The target was a limonene-1,2-epoxide hydrolase domain-containing protein from Pseudomonadota, or possibly one domain of it.

Target sequence: MPGPLDEALAFFRESSGSRDDMLSAMERRFTADTRWENVGVATTVGIDQARQFVEGFLGRIPFERCAVVVHHAAAAGNVVLTERSDIFYGPDGQEMLSLRLMGALEMDGPHIVAWRDYFDTSGF

Starting 63-residue minibinder: MTQQFKDIIKDGAEILKQHPNASDETKYKLVKQVAIDNGDDGMNPIMMGFLANIVKARAERES

Backbone model:
């Protein structure tokens, strides 16, 4: 059975790509109670609220794909800590938005119970 | 990020700087009106919350 680190890394691989790839990965990994926090910005509970956030935010960015680059990751029990870059590319391959972030994922087997991303919002 | 979205954030921050003591609900409504005035009247409630928080943070940094 894959451990928490492997499951979290798999999630980020699955979520890399189109908006549909991101949402499909979240549908597979979120439970009805998953708390997803973009710290200082928004908190969603469950997939329906997460979908609304993704569609609202990413619908204002005409990106074709997102590359989720995991720079470092480590697990402490069921908690996985990551340093990542989420890079959004447009139809012509131009970088439209890049977020450097630290995240904490609380895993329960293949599922995400809680996910907190910390990133600098001063560029907004 | 589209120029429209950048303009909403910029204009929203200017408006919120004029209302520093407004409640969070009032600030949300002010930012929503700025979005509408910029031609974006279809934001869902979760996105509106996200936008309002970004705009509030920017207004505070610039105050």
């Amino acid at each position: 059975m894959p451990g928490p680190l492997d499951e979290a890394l798999a999630f980020f691989r699955e979520s890399s790509g189109s908006r549909d790839d991101m949402l499909s990965a979240m549908e597979r990994r979120f439970t009805a109670d998953t708390r997803w926090e973009n710290v200082g910005v928004a908190t969603t509970v469950g997939i329906d609220q997460a979908r609304q956030f993704v569609e609202g935010f990413l619908g204002r960015i005409p990106f074709e794909r997102c590359a989720v680059v995991v720079h470092h990751a480590a697990a402490a029990g069921n908690v996985v800590l990551t340093e990542r870059s989420d890079i959004f590319y447009g139809p012509d391959g131009q970088e439209m938005l890049s977020l450097r972030l630290m995240g904490a994922l609380e895993m329960d087997g293949p599922h995400i119970v809680a996910w907190r991303d910390y990133f600098d919002t001063s560029g907004f | 990020m589209t120029q429209q979205f950048k303009d909403i954030i910029k204009d929203g921050a200017e408006i919120l700087k004029q209302h520093p003591n407004a409640s969070d609900e009032t600030k949300y409504k002010l930012v929503k009106q700025v979005a509408i005035d910029n031609g974006d009247d279809g934001m869902n409630p979760i996105m509106m919350g996200f936008l309002a928080n970004i705009v509030k943070a920017r207004a505070e940094r610039e105050s």

The site on the target combined a helical stretch (Gln52, Phe53, Gly56, Phe57, Arg60) with strand residue Val41 and loop residues Pro62, Ser122 and Phe124. The binder laid helix 3 across this largely hydrophobic surface, while helix 1 and the loop before helix 3 met target Arg60. All structures were computed, and every effect described reflects a model's rating of the interface rather than a measurement. Residues below belong to the binder unless assigned to the target.

## Mutant 1

Met47→Phe and Ile54→Val altered helix 3, where Met47 had rested on target Gly56 and Phe57, and Ile54 on target Phe124. The mutant scored far above the starting design, and both mutations were kept. Phe47 additionally reached target Arg60, and Val54 target Val41, while Asp41 gained a salt bridge to target Arg60. A flat ring may suit the surface left open by target Gly56, although neither mutation was tested alone.

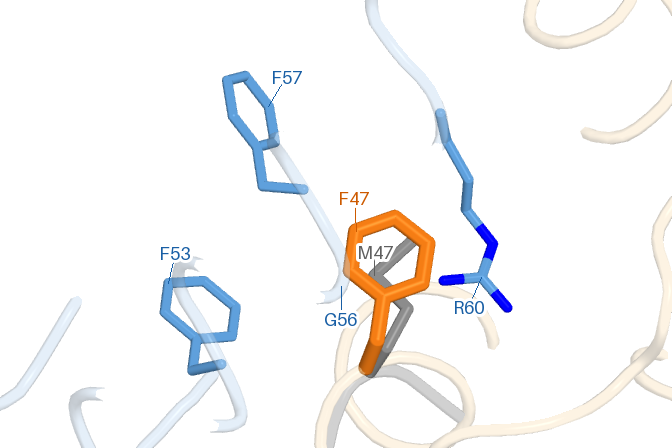
Met47→Phe is shown with the old side chain in gray, the new one in orange, and target Phe53, Gly56, Phe57 and Arg60 in blue. In every panel, a dashed line is a polar contact in that particular model; only those that persist from model to model count as bonds in the text.

## Mutant 2

Asp41→Trp replaced the loop residue in that salt bridge, and Asn53→Trp and Ala57→Leu changed helix 3. Asn53 had hydrogen-bonded to the backbone of target Val41, and Ala57 had grazed target Thr121. The set was predicted to be strongly deleterious and was discarded. The model could not place the binder reliably, perhaps because three larger side chains crowded the interface while removing polar contacts.

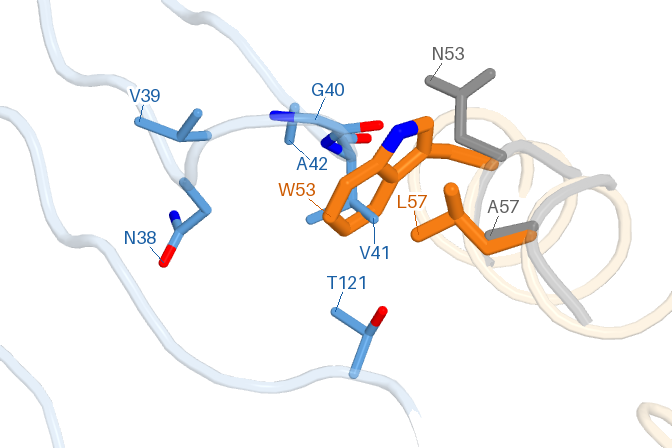
Asn53→Trp and Ala57→Leu are overlaid on the earlier pose, near target Gly40, Val41, Ala42 and Thr121.

## Mutant 3

Phe5→Met in helix 1 and Arg58→Ala in helix 3 affected residues that only brushed target Ile61 and Phe124, respectively. The result was a far poorer predicted binder and was dropped. No dependable pose emerged, which the loss of such slight contacts did not explain.

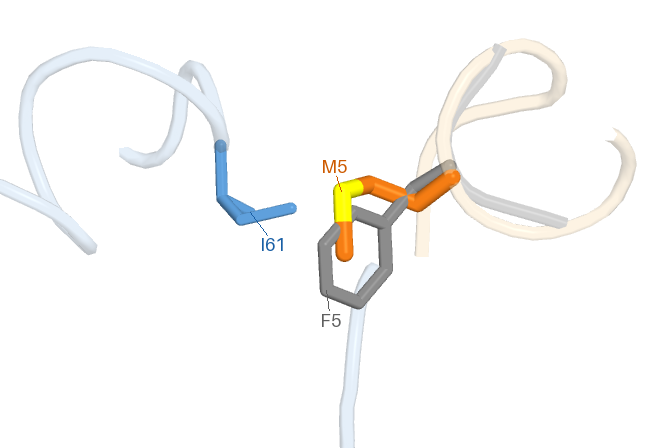
Phe5→Met is superimposed on the earlier pose beside target Ile61.

## Mutant 4

Asn38→His in helix 2 was combined with Pro45→Asp and Ala52→Val in helix 3. None of the old residues touched the target consistently. The mutations were predicted to stabilize the complex, and this became the best design so far. The new residues also lacked steady contacts, but Met1 now met target Ile61, and target Arg60 gained a backbone hydrogen bond with Thr2 and packing from Phe5, while losing its bonds to Asp41 and Met43. The benefit was probably indirect, through a shift in how the binder sat.

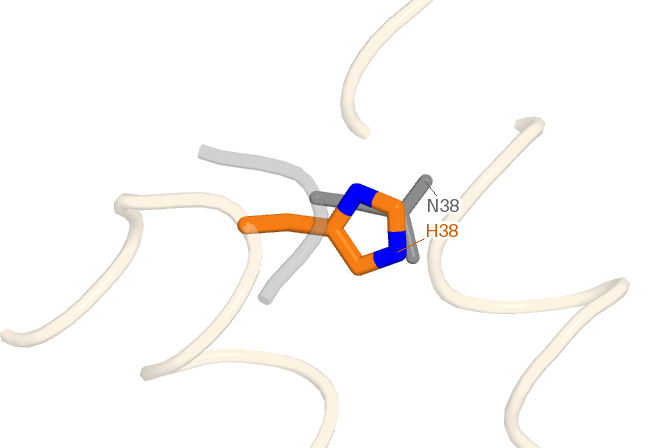
Asn38→His is shown with no target residue near enough to draw.

## Mutant 5

In helix 3, Gly49→Pro changed a residue that skimmed target Val41, and Phe50→Val one nestled among target Val41, Ala42, Phe53 and Phe124. By the model, this mutant was much less likely to bind, and it was not retained. Its placement was uncertain. Valine probably could not fill the ring's space, and proline may have distorted the helix.

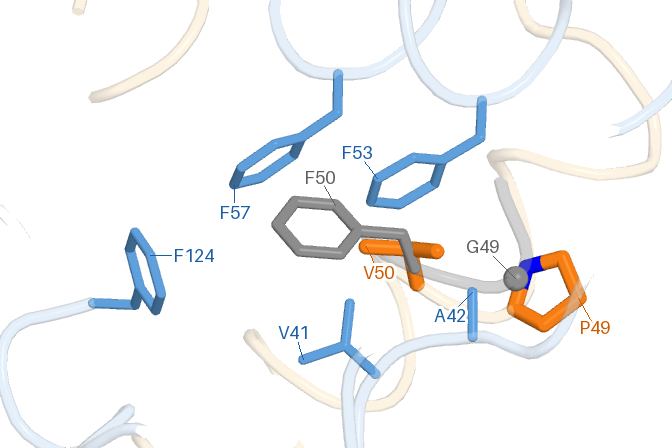
Phe50→Val and Gly49→Pro appear with target Val41, Ala42, Phe53, Phe57 and Phe124.

## Mutant 6

Phe47→Arg and Phe50→Leu replaced both aromatic rings of helix 3. Both had touched target Phe53, and Phe47 also covered target Gly56, Phe57 and Arg60. The pair scored far below the best design so far and was rejected. No clear binding mode was found. Arginine would bring positive charge to a nonpolar patch beside target Arg60, and leucine would offer less packing surface.

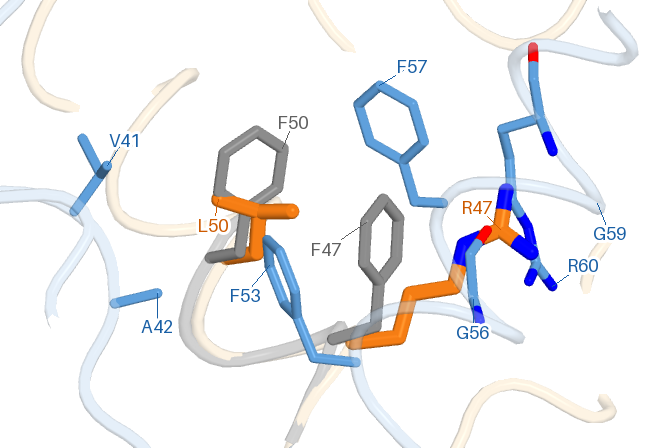
Phe47→Arg and Phe50→Leu are laid onto the earlier pose, with target residues including Val41, Phe53, Phe57 and Arg60.

## Mutant 7

Asn44→Thr changed a loop residue hydrogen-bonded to the backbone of target Gln52, and Phe47→Gln replaced the ring lying on the target helix. Together they were predicted to destabilize the complex severely, and neither was kept. The binder's position was unresolved. Threonine may have been too short for the hydrogen bond, and glutamine too polar for the target's phenylalanines.

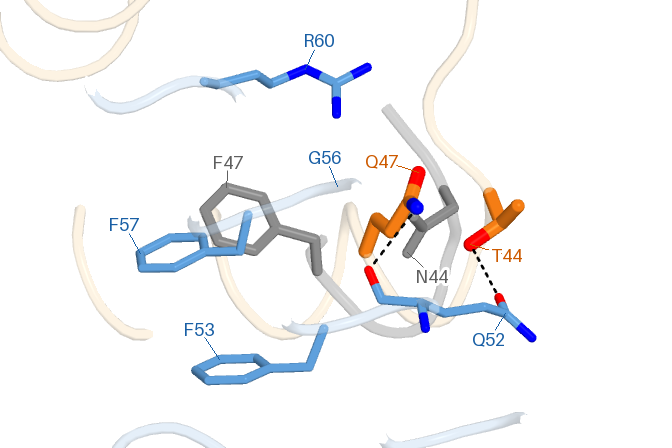
Phe47→Gln and Asn44→Thr are drawn with target Gln52, Phe53, Gly56, Phe57 and Arg60.

## Mutant 8

Arg58→Ala and Arg61→Met lay near the end of helix 3. Arg58 had lightly touched target Phe124, whereas Arg61 had hydrogen-bonded to target Thr121 and the backbone of target Phe124 while resting against target Ser122. A much poorer predicted binder resulted and was set aside. Met61 kept only the packing, and Ile9 lost contact with target Phe124. Methionine's inability to donate side-chain hydrogen bonds was a plausible cause, although Arg58→Ala, shared with mutant 3, may have contributed.

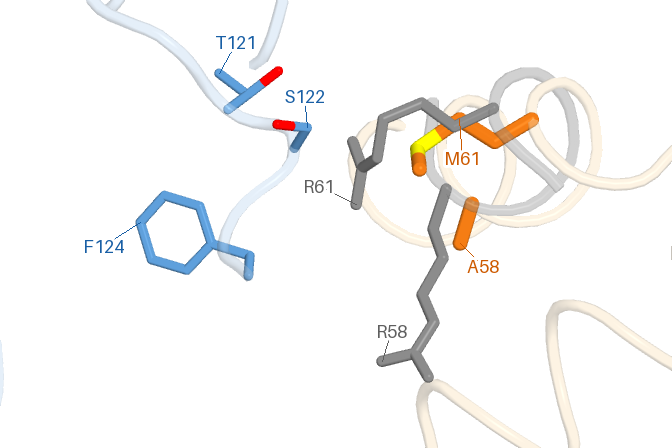
Arg61→Met and Arg58→Ala are shown beside target Thr121, Ser122 and Phe124.

## Mutant 9

Ile9→Met in helix 1 accompanied Asn44→Thr and Arg58→Glu. Ile9 had leaned on target Phe124, which Arg58 grazed, and Asn44 had bonded to target Gln52. The combination was predicted to be highly deleterious and went no further. It gave no reliable pose. Asn44→Thr and the loss of Arg58 had each appeared in earlier low-scoring mutants, so either could have been involved.

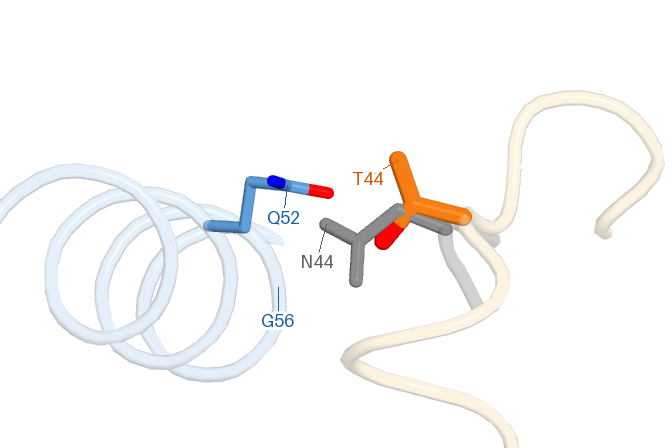
Asn44→Thr is overlaid on the earlier pose near target Gln52 and Gly56.

## Mutant 10

Two loop mutations, Thr2→Val and Gly42→Leu, were joined by Arg61→Gly. Thr2 had touched target Pro62 and shared a backbone hydrogen bond with target Arg60, which Gly42 brushed, while Arg61 had held the target's terminal loop. This mutant scored far below the best design so far and was discarded. The model did not settle on a complex. Glycine at position 61 could not make arginine's side-chain bonds and may also have frayed the helix.

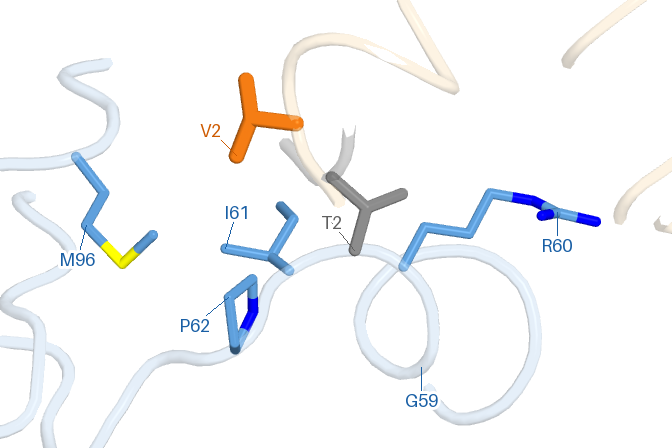
Thr2→Val appears with target Gly59, Arg60, Ile61, Pro62 and Met96.

## Mutant 11

Ile46→Leu and Asn53→Leu both fell in helix 3. Ile46 had fitted against target Gln49, Gln52 and Phe53, and Asn53 had bonded to target Val41. The model rated binding far less likely, and the pair was dropped. No trustworthy pose was obtained. Leucine branches farther from the backbone than isoleucine and may have fitted position 46 poorly, and at position 53 it lacked the hydrogen-bonding amide.

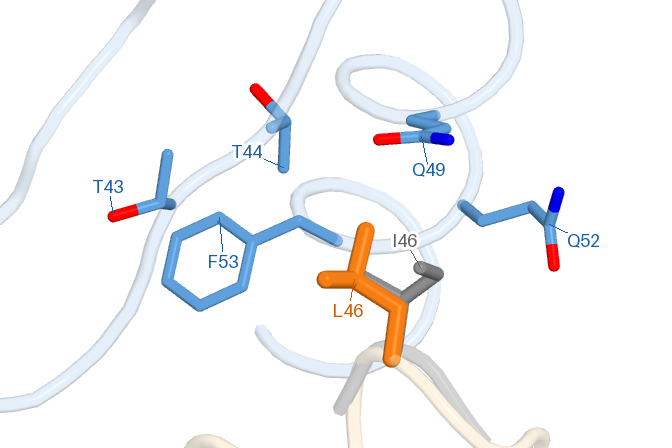
Ile46→Leu is superimposed on the earlier pose beside target Thr44, Gln49, Gln52 and Phe53.

## Mutant 12

Met43→Ile changed a loop residue lying against target Arg60, and Val54→Ile restored the starting residue at a position touching target Val41 and Phe124. The pair was predicted to be beneficial and was carried forward. Ile43 stayed on target Arg60, while Ile54 kept both of valine's partners and added target Thr121. Its extra carbon may have improved packing, although the less flexible Ile43 could also have helped.

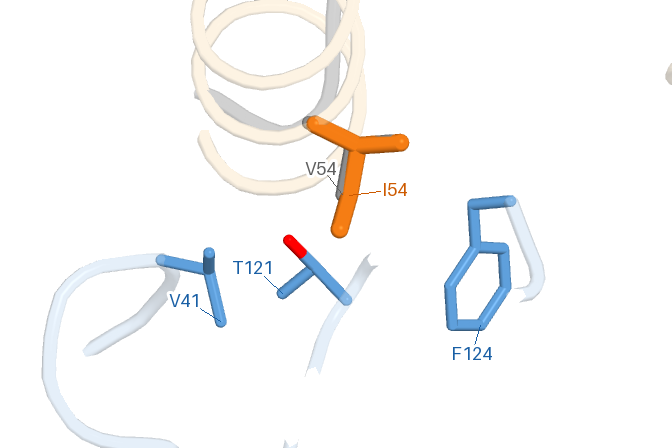
Val54→Ile is shown among target Val41, Thr121 and Phe124.

## Mutant 13

Phe5→Ser and Ile9→Val changed helix 1 residues that contacted target Arg60 and Phe124, respectively, and Ile46→Leu again altered the contact with target Gln49, Gln52 and Phe53. The mutant was a far poorer predicted binder and was not kept. It could not be positioned with confidence. Smaller helix 1 side chains may have loosened the interface or the fold, and Leu46 remained suspect.

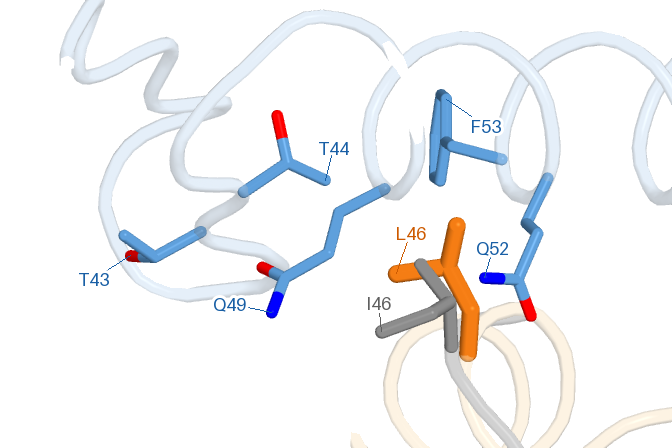
Ile46→Leu is laid onto the earlier pose near target Gln49, Gln52 and Phe53.

## Mutant 14

Ile46→Met and Asn53→Val changed the residues facing target Gln49, Gln52 and Phe53 on one side and target Val41 on the other. They were predicted to destabilize the complex greatly and were rejected. Met46 kept the same partners, while Val53 touched target Val41 without the hydrogen bond. Ile9, Phe50 and Ile54 lost contact with target Phe124, Ala42 and Val41, respectively, suggesting a looser fit overall.

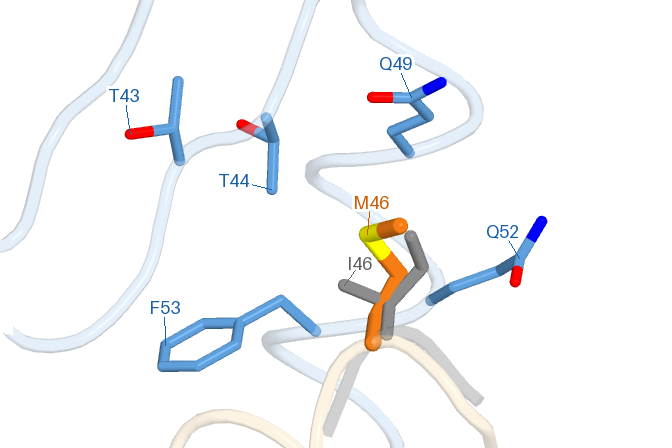
Ile46→Met is drawn with target Thr43, Thr44, Gln49, Gln52 and Phe53.

## Mutant 15

Phe5→Asp, Asn44→Glu and Phe50→Val replaced residues that met, in turn, target Arg60, the backbone of target Gln52, and the hydrophobic cluster around target Phe53. The trio scored far below the best design so far and was discarded. No credible pose remained. Removing two rings probably cost packing, and charged glutamate cannot donate a hydrogen bond as asparagine can.

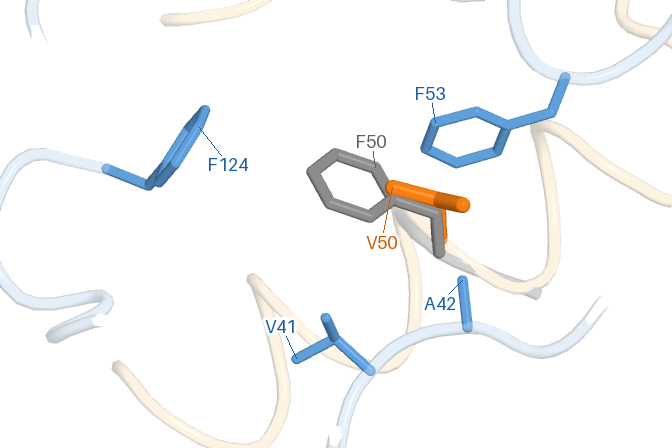
Phe50→Val is overlaid on the earlier pose with target Val41, Ala42, Phe53 and Phe124.

## Mutant 16

Ile43→Met and Asn53→Gly changed the residues contacting target Arg60 and Val41, and Ala59→Val a helix 3 position with no persistent contact. The set was predicted to be roughly neutral and was not adopted. Met43 still met target Arg60, but Gly53 hardly reached target Val41. Ala57 gained packing against target Thr121, and Phe50 lost target Ala42. The Asn53 hydrogen bond thus appeared dispensable here, so mutants 2, 11 and 14 may instead have suffered from nonpolar bulk at position 53 or from their other mutations.

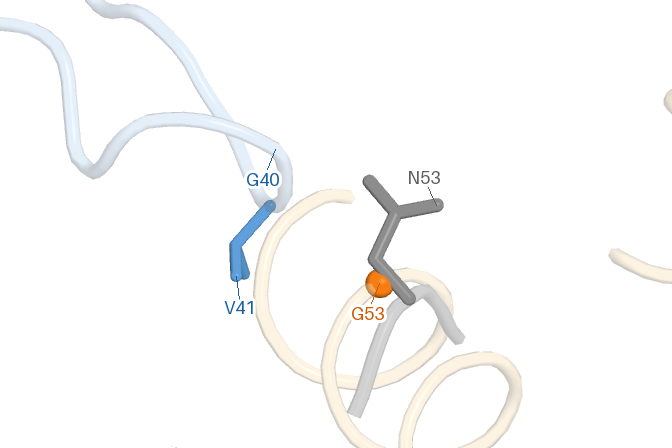
Asn53→Gly is shown next to target Gly40 and Val41.

## Final design and interface requirements

Mutant 12 was the best overall and scored far above the start, with a confidently predicted interface. It carried Asn38→His, Met43→Ile, Pro45→Asp, Met47→Phe and Ala52→Val.

Final sequence: MTQQFKDIIKDGAEILKQHPNASDETKYKLVKQVAIDHGDDGINDIFMGFLVNIVKARAERES

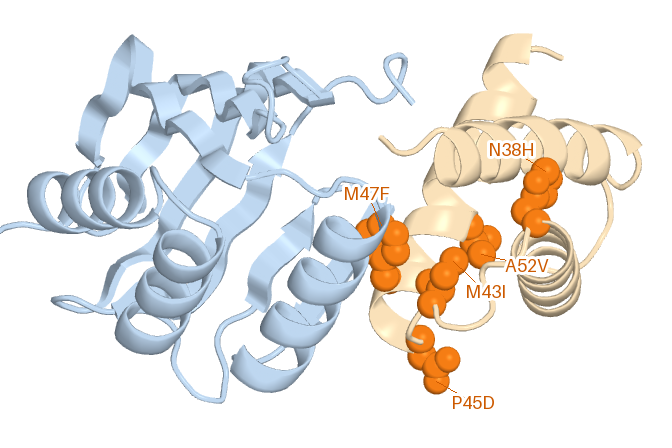
The final complex is shown with the target in pale blue, the binder in pale orange, and side chains that differ from the start as orange spheres.

Because mutations always came in groups, preferences at single positions were inferred. The predictions favored a hydrophobic face on helix 3, with phenylalanines at 47 and 50 flanked by isoleucine at 46 and isoleucine or valine at 54, covering target Val41, Phe53, Phe57 and Phe124. At its ends they favored hydrogen-bonding side chains: Asn44 for the backbone of target Gln52, and Arg61 for the target's terminal loop. Phe5, Ile43 and a salt bridge from Asp40 surrounded target Arg60, while Ile9 supported target Phe124.

The predictions disfavored mutants that replaced the rings at 5, 47 or 50, reshaped Ile46, put larger hydrophobic side chains at 53, or removed Asn44, Arg58 or Arg61.